# Substitutions in a nanobody against a SprT family metalloprotease

The target was a SprT family zinc-dependent metalloprotease from Pseudomonadaceae.

Target sequence: MDRILARLEGCYQLAEQHFSRHFPRPDIELDLRGQRAGVAYLNQNLLRFNGQLYRDNADDFLLQTVPHEVAHLIAHQVYGARIRPHGREWQAVMTQLFQLPANRCHNYAVAKRRSTRYLYRCACPDHMHFTPQRHAWVRKGRQYQCRRCGDLLHFTGQQQALVV

Starting nanobody (VHH), numbered sequentially along the chain: QVQLQESGGGLVQPGGSLRLSCAASGFPVIDYKMSWVRQAPGEGREWVSDITPFVGTTYYADSVKGRFTIARDNVKNTLYLLMDSLKSDDTAVYYCARLNPDDEGEYVFGYWGQGTQVTVSS

Computed backbone of the complex, before any changes:
């Protein structure tokens, strides 16, 4: 965890210098499973990383995966929600700010697409985004816990586009 | 099969204390995140407290911090909620729950007990 946070801070300092503005640091979780190395939750300012892939590939993960996901948050915050996930804006952040290759098509971590997300909340000020499958499970009676405060999550009636 | 059975509720005066128990069967309580959740009349369910697997880190809702204590006894396979300095606002049915992560790690309240009534009244 400490090495991921250090790399992330370096990426954010580069972005703040380049754009001459403050960017709030995201929450970080290592609970992602499967073949994806990371997912950026643009409206929640959250990054989830695959802890197993990090442990197995730490140096490459720090070099490439962490900046890859940070670039999604930065591009969203600078250019807005209507950009393509791996479009010109993301590529510019990767190549110009982070001086890394903008290679998306050779990584299983680039299985990103726009999809519908359903907004859920508790007493916390932020929303959580549920997949259509999770939303369907909630309608069938599942009750999810907010990862931040522990309380039960409720559907807000709103939905939104997200990069996953 | 997984079962949770709460007990220890009752009528108590403001400022009083109760200890709730949740007897678990079909799984070891140490292996799972366990919660207490309450529901006041006419309201939705409100999370009260968690205890994490193995290490046993505890978390509390702001409304109960300093007054309530979650604990577990791994030999008896039982979860507890020790409630002190009870207030009328604590009147509710109290449920024990076992939490399970989904495939992407988000926690679901997966199993619920039947509940035990706590009434705080003068």
């Amino acid at each position: 965890m400490d090495r991921i946070l250090a790399r992330l801070e370096g990426c954010y300092q580069l972005a703040e210098q380049h754009f001459s503005r403050h960017f709030p640091r995201p929450d970080i979780e290592l609970d992602l499973r499967g073949q994806r190395a990371g997912v950026a939750y643009l409206n929640q300012n959250l990054l989830r990383f695959n802890g197993q892939l990090y442990r197995d590939n730490a140096d490459d993960f720090l070099l490439q995966t962490v900046p890859h996901e940070v670039a999604h948050l930065i591009a969203h915050q600078v250019y807005g929600a209507r950009i393509r996930p791996h479009g010109r804006e993301w590529q510019a952040v990767m190549t110009q700010l982070f001086q890394l290759p903008a290679n998306r098509c050779h990584n299983y971590a680039v299985a990103k697409r726009r999809s519908t997300r359903y907004l859920y909340r508790c007493a916390c000020p932020d929303h959580m985004h549920f997949t259509p499958q999770r939303h369907a499970w909630v309608r069938k009676g599942r009750q999810y816990q907010c990862r931040r405060c522990g309380d039960l999550l409720h559907f807000t009636g709103q939905q939104q586009a997200l990069v996953v | 099969q997984v079962q949770l059975q709460e007990s220890g509720g009752g009528l108590v005066q403001p400022g009083g204390s109760l200890r709730l128990s949740c007897a678990a069967s079909g799984f070891p309580v140490i292996d799972y995140k366990m919660s207490w959740v309450r529901q006041a009349p006419g309201e939705g369910r409100e999370w009260v407290s968690d205890i994490t697997p193995f290490v046993g880190t505890t978390y509390y809702a702001d409304s109960v911090k300093g007054r309530f204590t979650i604990a577990r006894d791994n030999v008896k396979n039982t979860l507890y909620l020790l409630m002190d300095s009870l207030k009328s606002d604590d009147t509710a049915v109290y449920y024990c729950a076992r939490l399970n992560p989904d495939d992407e790690g988000e926690y679901v309240f997966g199993y619920w007990g039947q509940g035990t009534q706590v009434t705080v009244s003068s």

All structures and binding outcomes described here were computed, and none was measured.

Design 1. The predicted interaction between the target and the p.Phe109Met variant suffered greatly. Binder Phe109, in the CDR3 loop, had lain against target Gln143, Tyr144, Gln145 and Leu152 and formed a backbone-to-backbone hydrogen bond with Gln143. The variant could not be placed reliably, suggesting that flexible methionine was a poor replacement for the flat, rigid ring.

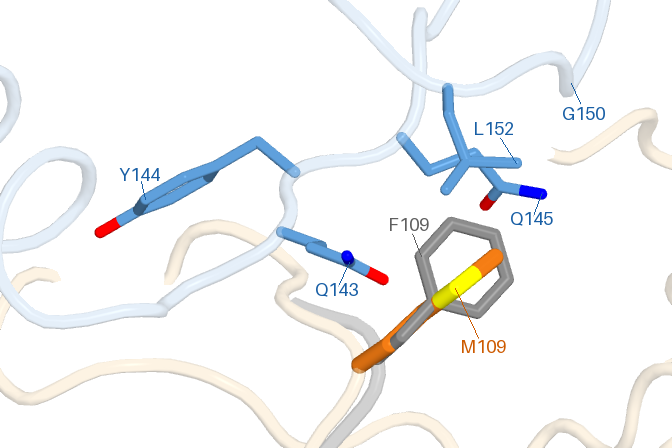
The p.Phe109Met variant on the parent pose, with the old side chain gray, the new one orange, and target Gln143, Tyr144, Gln145 and Leu152 blue. Here and below, any dashes link polar atoms that lie close in one sampled model; the text counts only contacts that most of the models share.

Design 2. Together, p.Ser35Asp, p.Leu99Pro, p.Asp102Lys and p.Glu106Leu were predicted to make a much looser binder than the parent sequence. Binder Ser35 (CDR1) had grazed target Gln145, and Leu99 (CDR3) had rested against it. Binder Asp102 and Glu106 had formed salt bridges with target Arg134 and Arg147, respectively. No dependable pose emerged. Charge reversal or a backbone constrained by proline could have contributed, but neither was isolated.

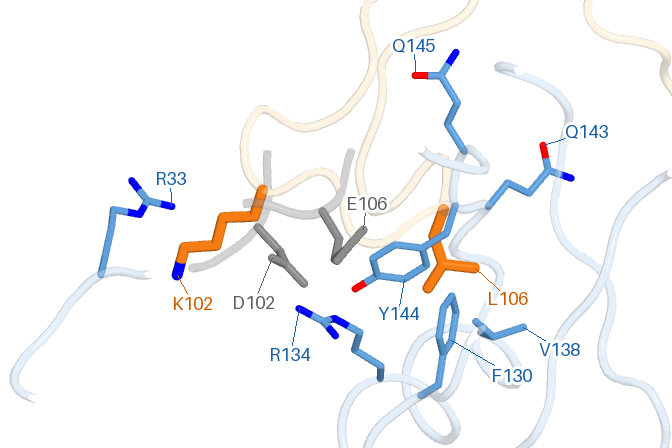
Substitutions p.Glu106Leu and p.Asp102Lys on the parent pose, with target Phe130, Arg134 and Tyr144.

Design 3. It seemed that p.Phe109Trp left predicted affinity lower. The binding geometry became uncertain, so it was unclear whether the contacts with target Gln143 to Gln145 and Leu152 survived. Aromatic character alone apparently did not suffice, and the larger indole may have fitted this site poorly.

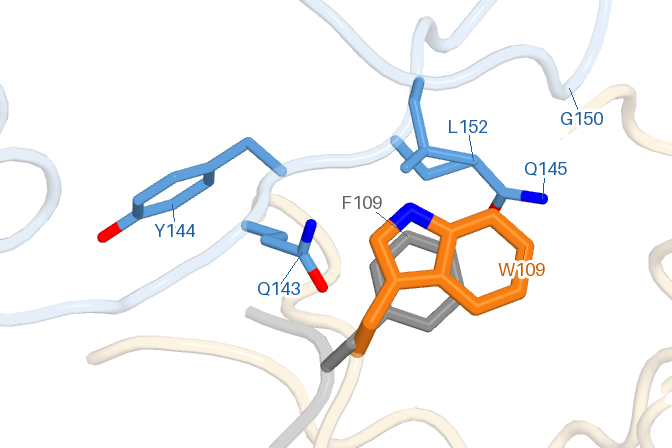
Substitution p.Phe109Trp beside target Gln143, Tyr144, Gln145 and Leu152.

Design 4. The computed effect of p.Leu99Phe, p.Gly105Met, p.Tyr107Ala and p.Phe109Tyr was to lower affinity sharply. In the parent CDR3, Leu99 had touched target Gln145, Gly105 had lacked a stable partner, and the backbones of Tyr107 and Phe109 had paired with target Gln145 and Gln143. The variant had no trustworthy pose. Replacing Phe109 was again a plausible cause, although the other substitutions could have shared in the loss.

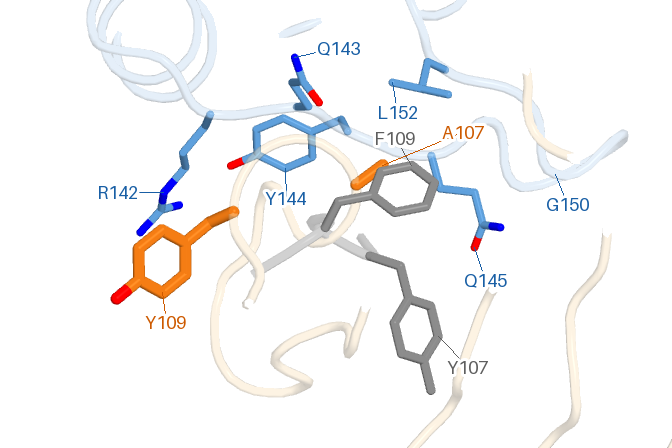
Substitutions p.Phe109Tyr and p.Tyr107Ala on the parent pose, with target Arg142 to Gln145 and Leu152.

Design 5. With p.Val108Tyr in place, the binder was predicted to outbind the parent sequence. Valine at this CDR3 position had contacted target Arg142 and Tyr144. In a shifted pose, tyrosine kept both contacts and added a hydrogen bond to Arg142. Its broad ring probably suited these planar side chains better than a small branched group. This design became the parent sequence.

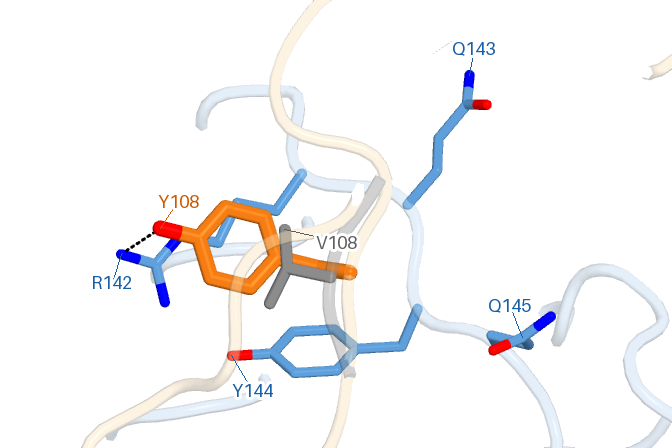
Substitution p.Val108Tyr beside target Arg142 and Tyr144.

Design 6. The modelled interaction between the target and the p.Asp102Asn variant deteriorated markedly. Binder Asp102, in CDR3, had formed a salt bridge with target Arg134 and both touched and hydrogen-bonded to Tyr144. The pose moved, and asparagine only brushed target Arg142 and Tyr144. Because asparagine is similar in size but neutral, the result pointed to a need for the carboxylate.

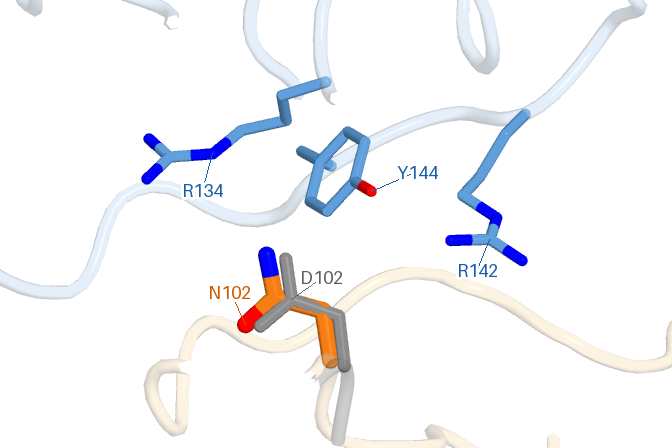
Substitution p.Asp102Asn with target Arg134, Arg142 and Tyr144, the parent overlaid on the new pose.

Design 7. Combining p.Pro101Lys, p.Glu104Asp, p.Tyr108Val and p.Gly110Glu gave a far looser predicted binder than the parent sequence. In an altered pose, binder Lys101 gained a salt bridge with target Glu29 but approached the like charge of Arg48. Binder Asp104 retained the bridge to target Arg134, and Glu110 found no lasting partner. Reversion to Val108 removed the hydrogen bond to target Arg142 and probably explained part of the loss, given design 5.

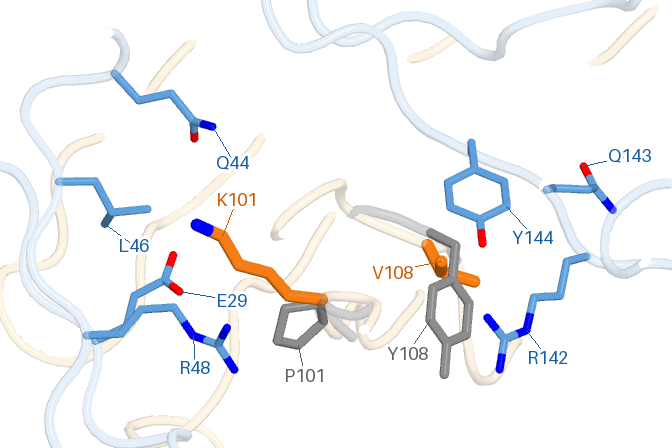
Substitutions p.Tyr108Val and p.Pro101Lys with target Glu29, Arg48, Arg142 and Tyr144, the parent overlaid on the new pose.

Design 8. Substitution p.Asp102Tyr appeared to leave computed affinity much lower. It removed the carboxylate that had engaged target Arg134 and Tyr144, and no reliable complex was obtained. A hydroxyl on a bulky neutral ring presumably could not stand in for a compact negative charge.

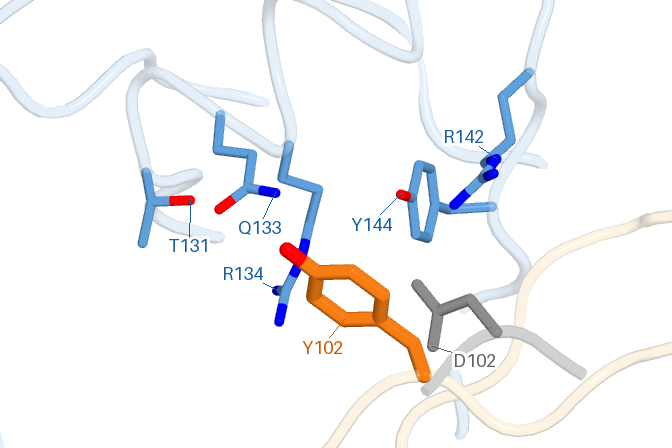
Substitution p.Asp102Tyr beside target Arg134, Arg142 and Tyr144.

Design 9. What p.Glu106Leu did to this binder was to raise its predicted affinity. Binder Glu106, in CDR3, had lain against target Arg134, Tyr144 and Arg147, forming a salt bridge with the last. Leucine gave up the bridge but, as the pose adjusted, kept those neighbours and reached target Met128 and Phe130. Covering this nonpolar patch apparently outweighed the ion pair, a benefit hidden among the substitutions of design 2. This design became the parent sequence.

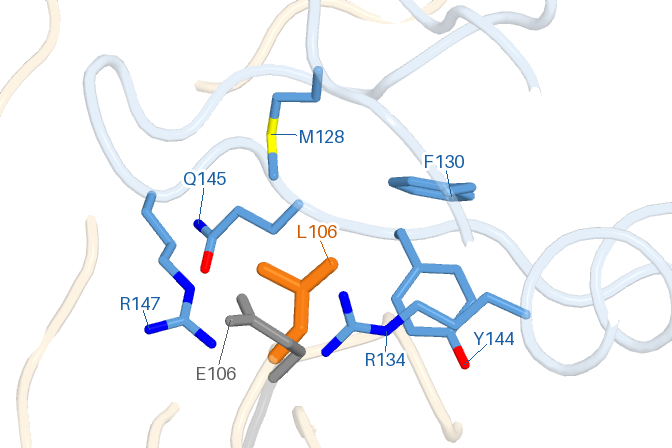
Substitution p.Glu106Leu with target Met128, Phe130, Tyr144 and Arg147, the parent overlaid on the new pose.

Design 10. Carrying p.Tyr108Trp, the binder was expected to roughly match the parent sequence. The pose changed and the hydrogen bond to target Arg142 disappeared, yet tryptophan still lay against Arg142 and Tyr144. Aromatic surface therefore seemed more important here than that bond. Tyr108 was retained.

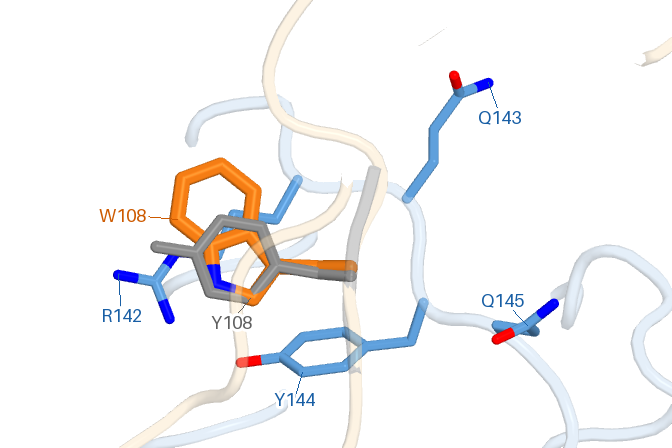
Substitution p.Tyr108Trp beside target Arg142 and Tyr144.

Design 11. With p.Val55Glu, p.Pro101Lys, p.Asp103Glu and p.Glu104Asp, the predicted interaction with the target benefited. In the current parent, binder Glu104 had only skimmed target Arg33, Arg134 and Arg147. The shorter Asp104 formed a salt bridge with target Arg33, contacted Leu30 and Asp31, and paired its backbone with that of Leu30. Binder Glu103 lightly touched target Leu30, Gln133 and Trp137, while positions 55 (CDR2) and 101 made no persistent contact before or after. No single substitution could be credited, and all four entered the parent sequence.

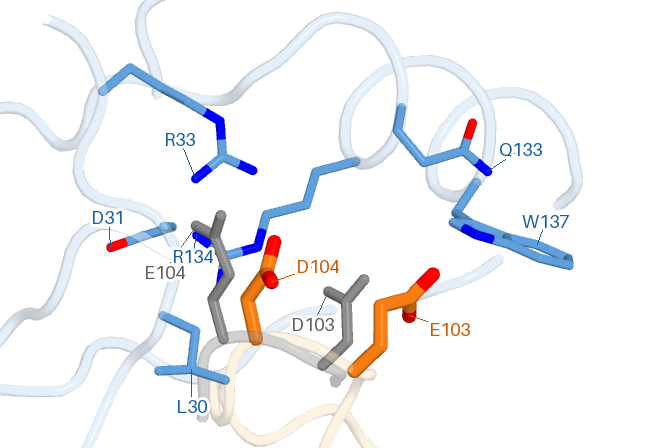
Substitutions p.Glu104Asp and p.Asp103Glu with target Leu30, Asp31, Arg33 and Trp137, the parent overlaid on the new pose.

Design 12. Substitution p.Pro53Ala was predicted to make the binder neither appreciably tighter nor looser. Neither residue at this CDR2 position engaged the target consistently, which probably explained the tolerance. Elsewhere, binder Tyr107 gained packing and a hydrogen bond with target Asp27, without evident benefit. The parent sequence was kept.

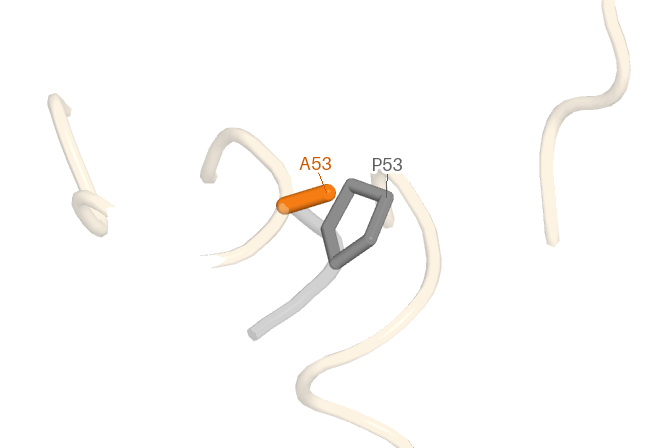
Substitution p.Pro53Ala, with no target residue near enough to be drawn.

Design 13. It seemed that p.Asp102Trp left modelled affinity far lower. Tryptophan lost the interactions with target Arg134 and Tyr144 and scarcely reached Arg142. Binder Asp104 switched its salt bridge from target Arg33 to Arg134, giving up its contact with Asp31 and backbone bond to Leu30. That rearrangement evidently did not compensate, supporting a need for the acid at position 102 itself.

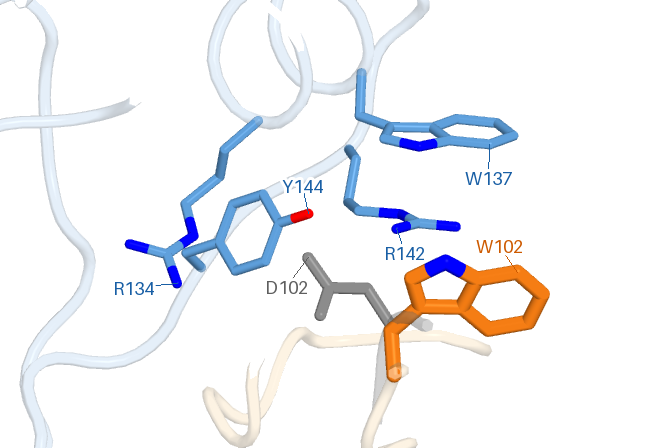
Substitution p.Asp102Trp beside target Arg134, Trp137, Arg142 and Tyr144.

Design 14. The effect of p.Tyr108Asp was a steep fall in predicted affinity. Aspartate kept contact with target Tyr144 but lost Arg142, despite their opposite charges. In the displaced pose, binder Asp102 also lost its hold on target Tyr144, and binder Asp104 its backbone bond to target Leu30. The ring may thus have helped to seat the surrounding loop.

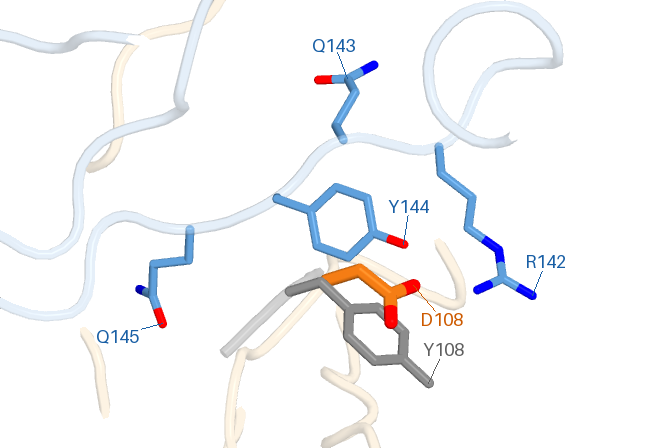
Substitution p.Tyr108Asp beside target Arg142 and Tyr144.

Design 15. With p.Asp104Gly in place, the binder appeared about equal to the parent sequence in computed affinity. Glycine lost the contacts with target Leu30, Asp31 and Arg33 and merely grazed Arg134. Those contacts therefore seemed dispensable, which left the gain in design 11 without a clear structural explanation. The substitution was not carried forward.

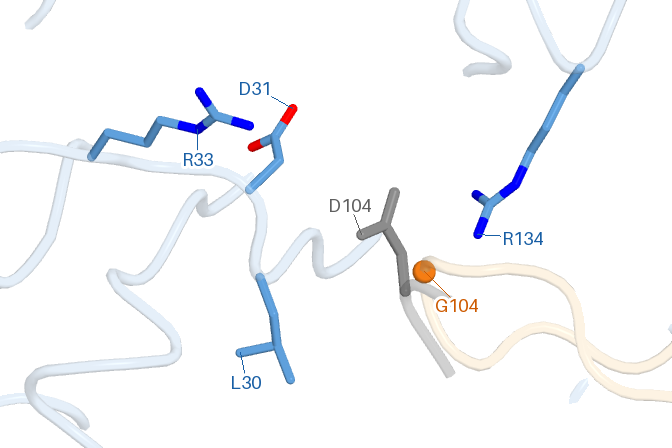
Substitution p.Asp104Gly with target Leu30, Asp31, Arg33 and Arg134.

Design 11 was the best overall, with a confidently modelled interface and far better predicted binding than the starting nanobody. It carried p.Val55Glu, p.Pro101Lys, p.Asp103Glu, p.Glu104Asp, p.Glu106Leu and p.Val108Tyr.

Final sequence: QVQLQESGGGLVQPGGSLRLSCAASGFPVIDYKMSWVRQAPGEGREWVSDITPFEGTTYYADSVKGRFTIARDNVKNTLYLLMDSLKSDDTAVYYCARLNKDEDGLYYFGYWGQGTQVTVSS

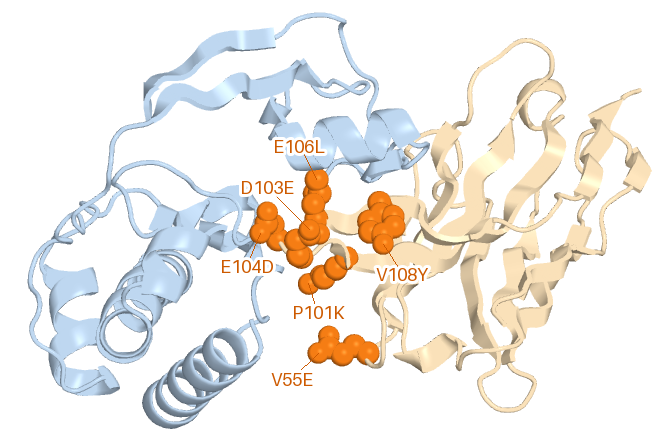
The whole final complex, with the target pale blue, the binder pale orange and side chains differing from the start as orange spheres.

The predictions favored a CDR3 that paired with the target strand at Gln143 to Gln145 through the backbones of binder Tyr107 and Phe109. Around it, binder Lys33, Asp50 and Leu99 engaged target Gln145, while framework Arg45, Trp47 and Trp112 covered target Cys149 to Leu152. These supporting positions were not tested individually.

Among binder side chains, the predictions favored aspartate at 102 for target Arg134 and Tyr144, nonpolar leucine at 106 for target Met128 and Phe130, tyrosine or tryptophan at 108 for target Arg142 and Tyr144, and phenylalanine at 109 against the target strand and Leu152. Binder positions 53 and 104 tolerated smaller residues. The changes to avoid, by these predictions, were removing the negative charge at 102, placing a small or acidic residue at 108, and exchanging Phe109 for a flexible chain or a larger ring.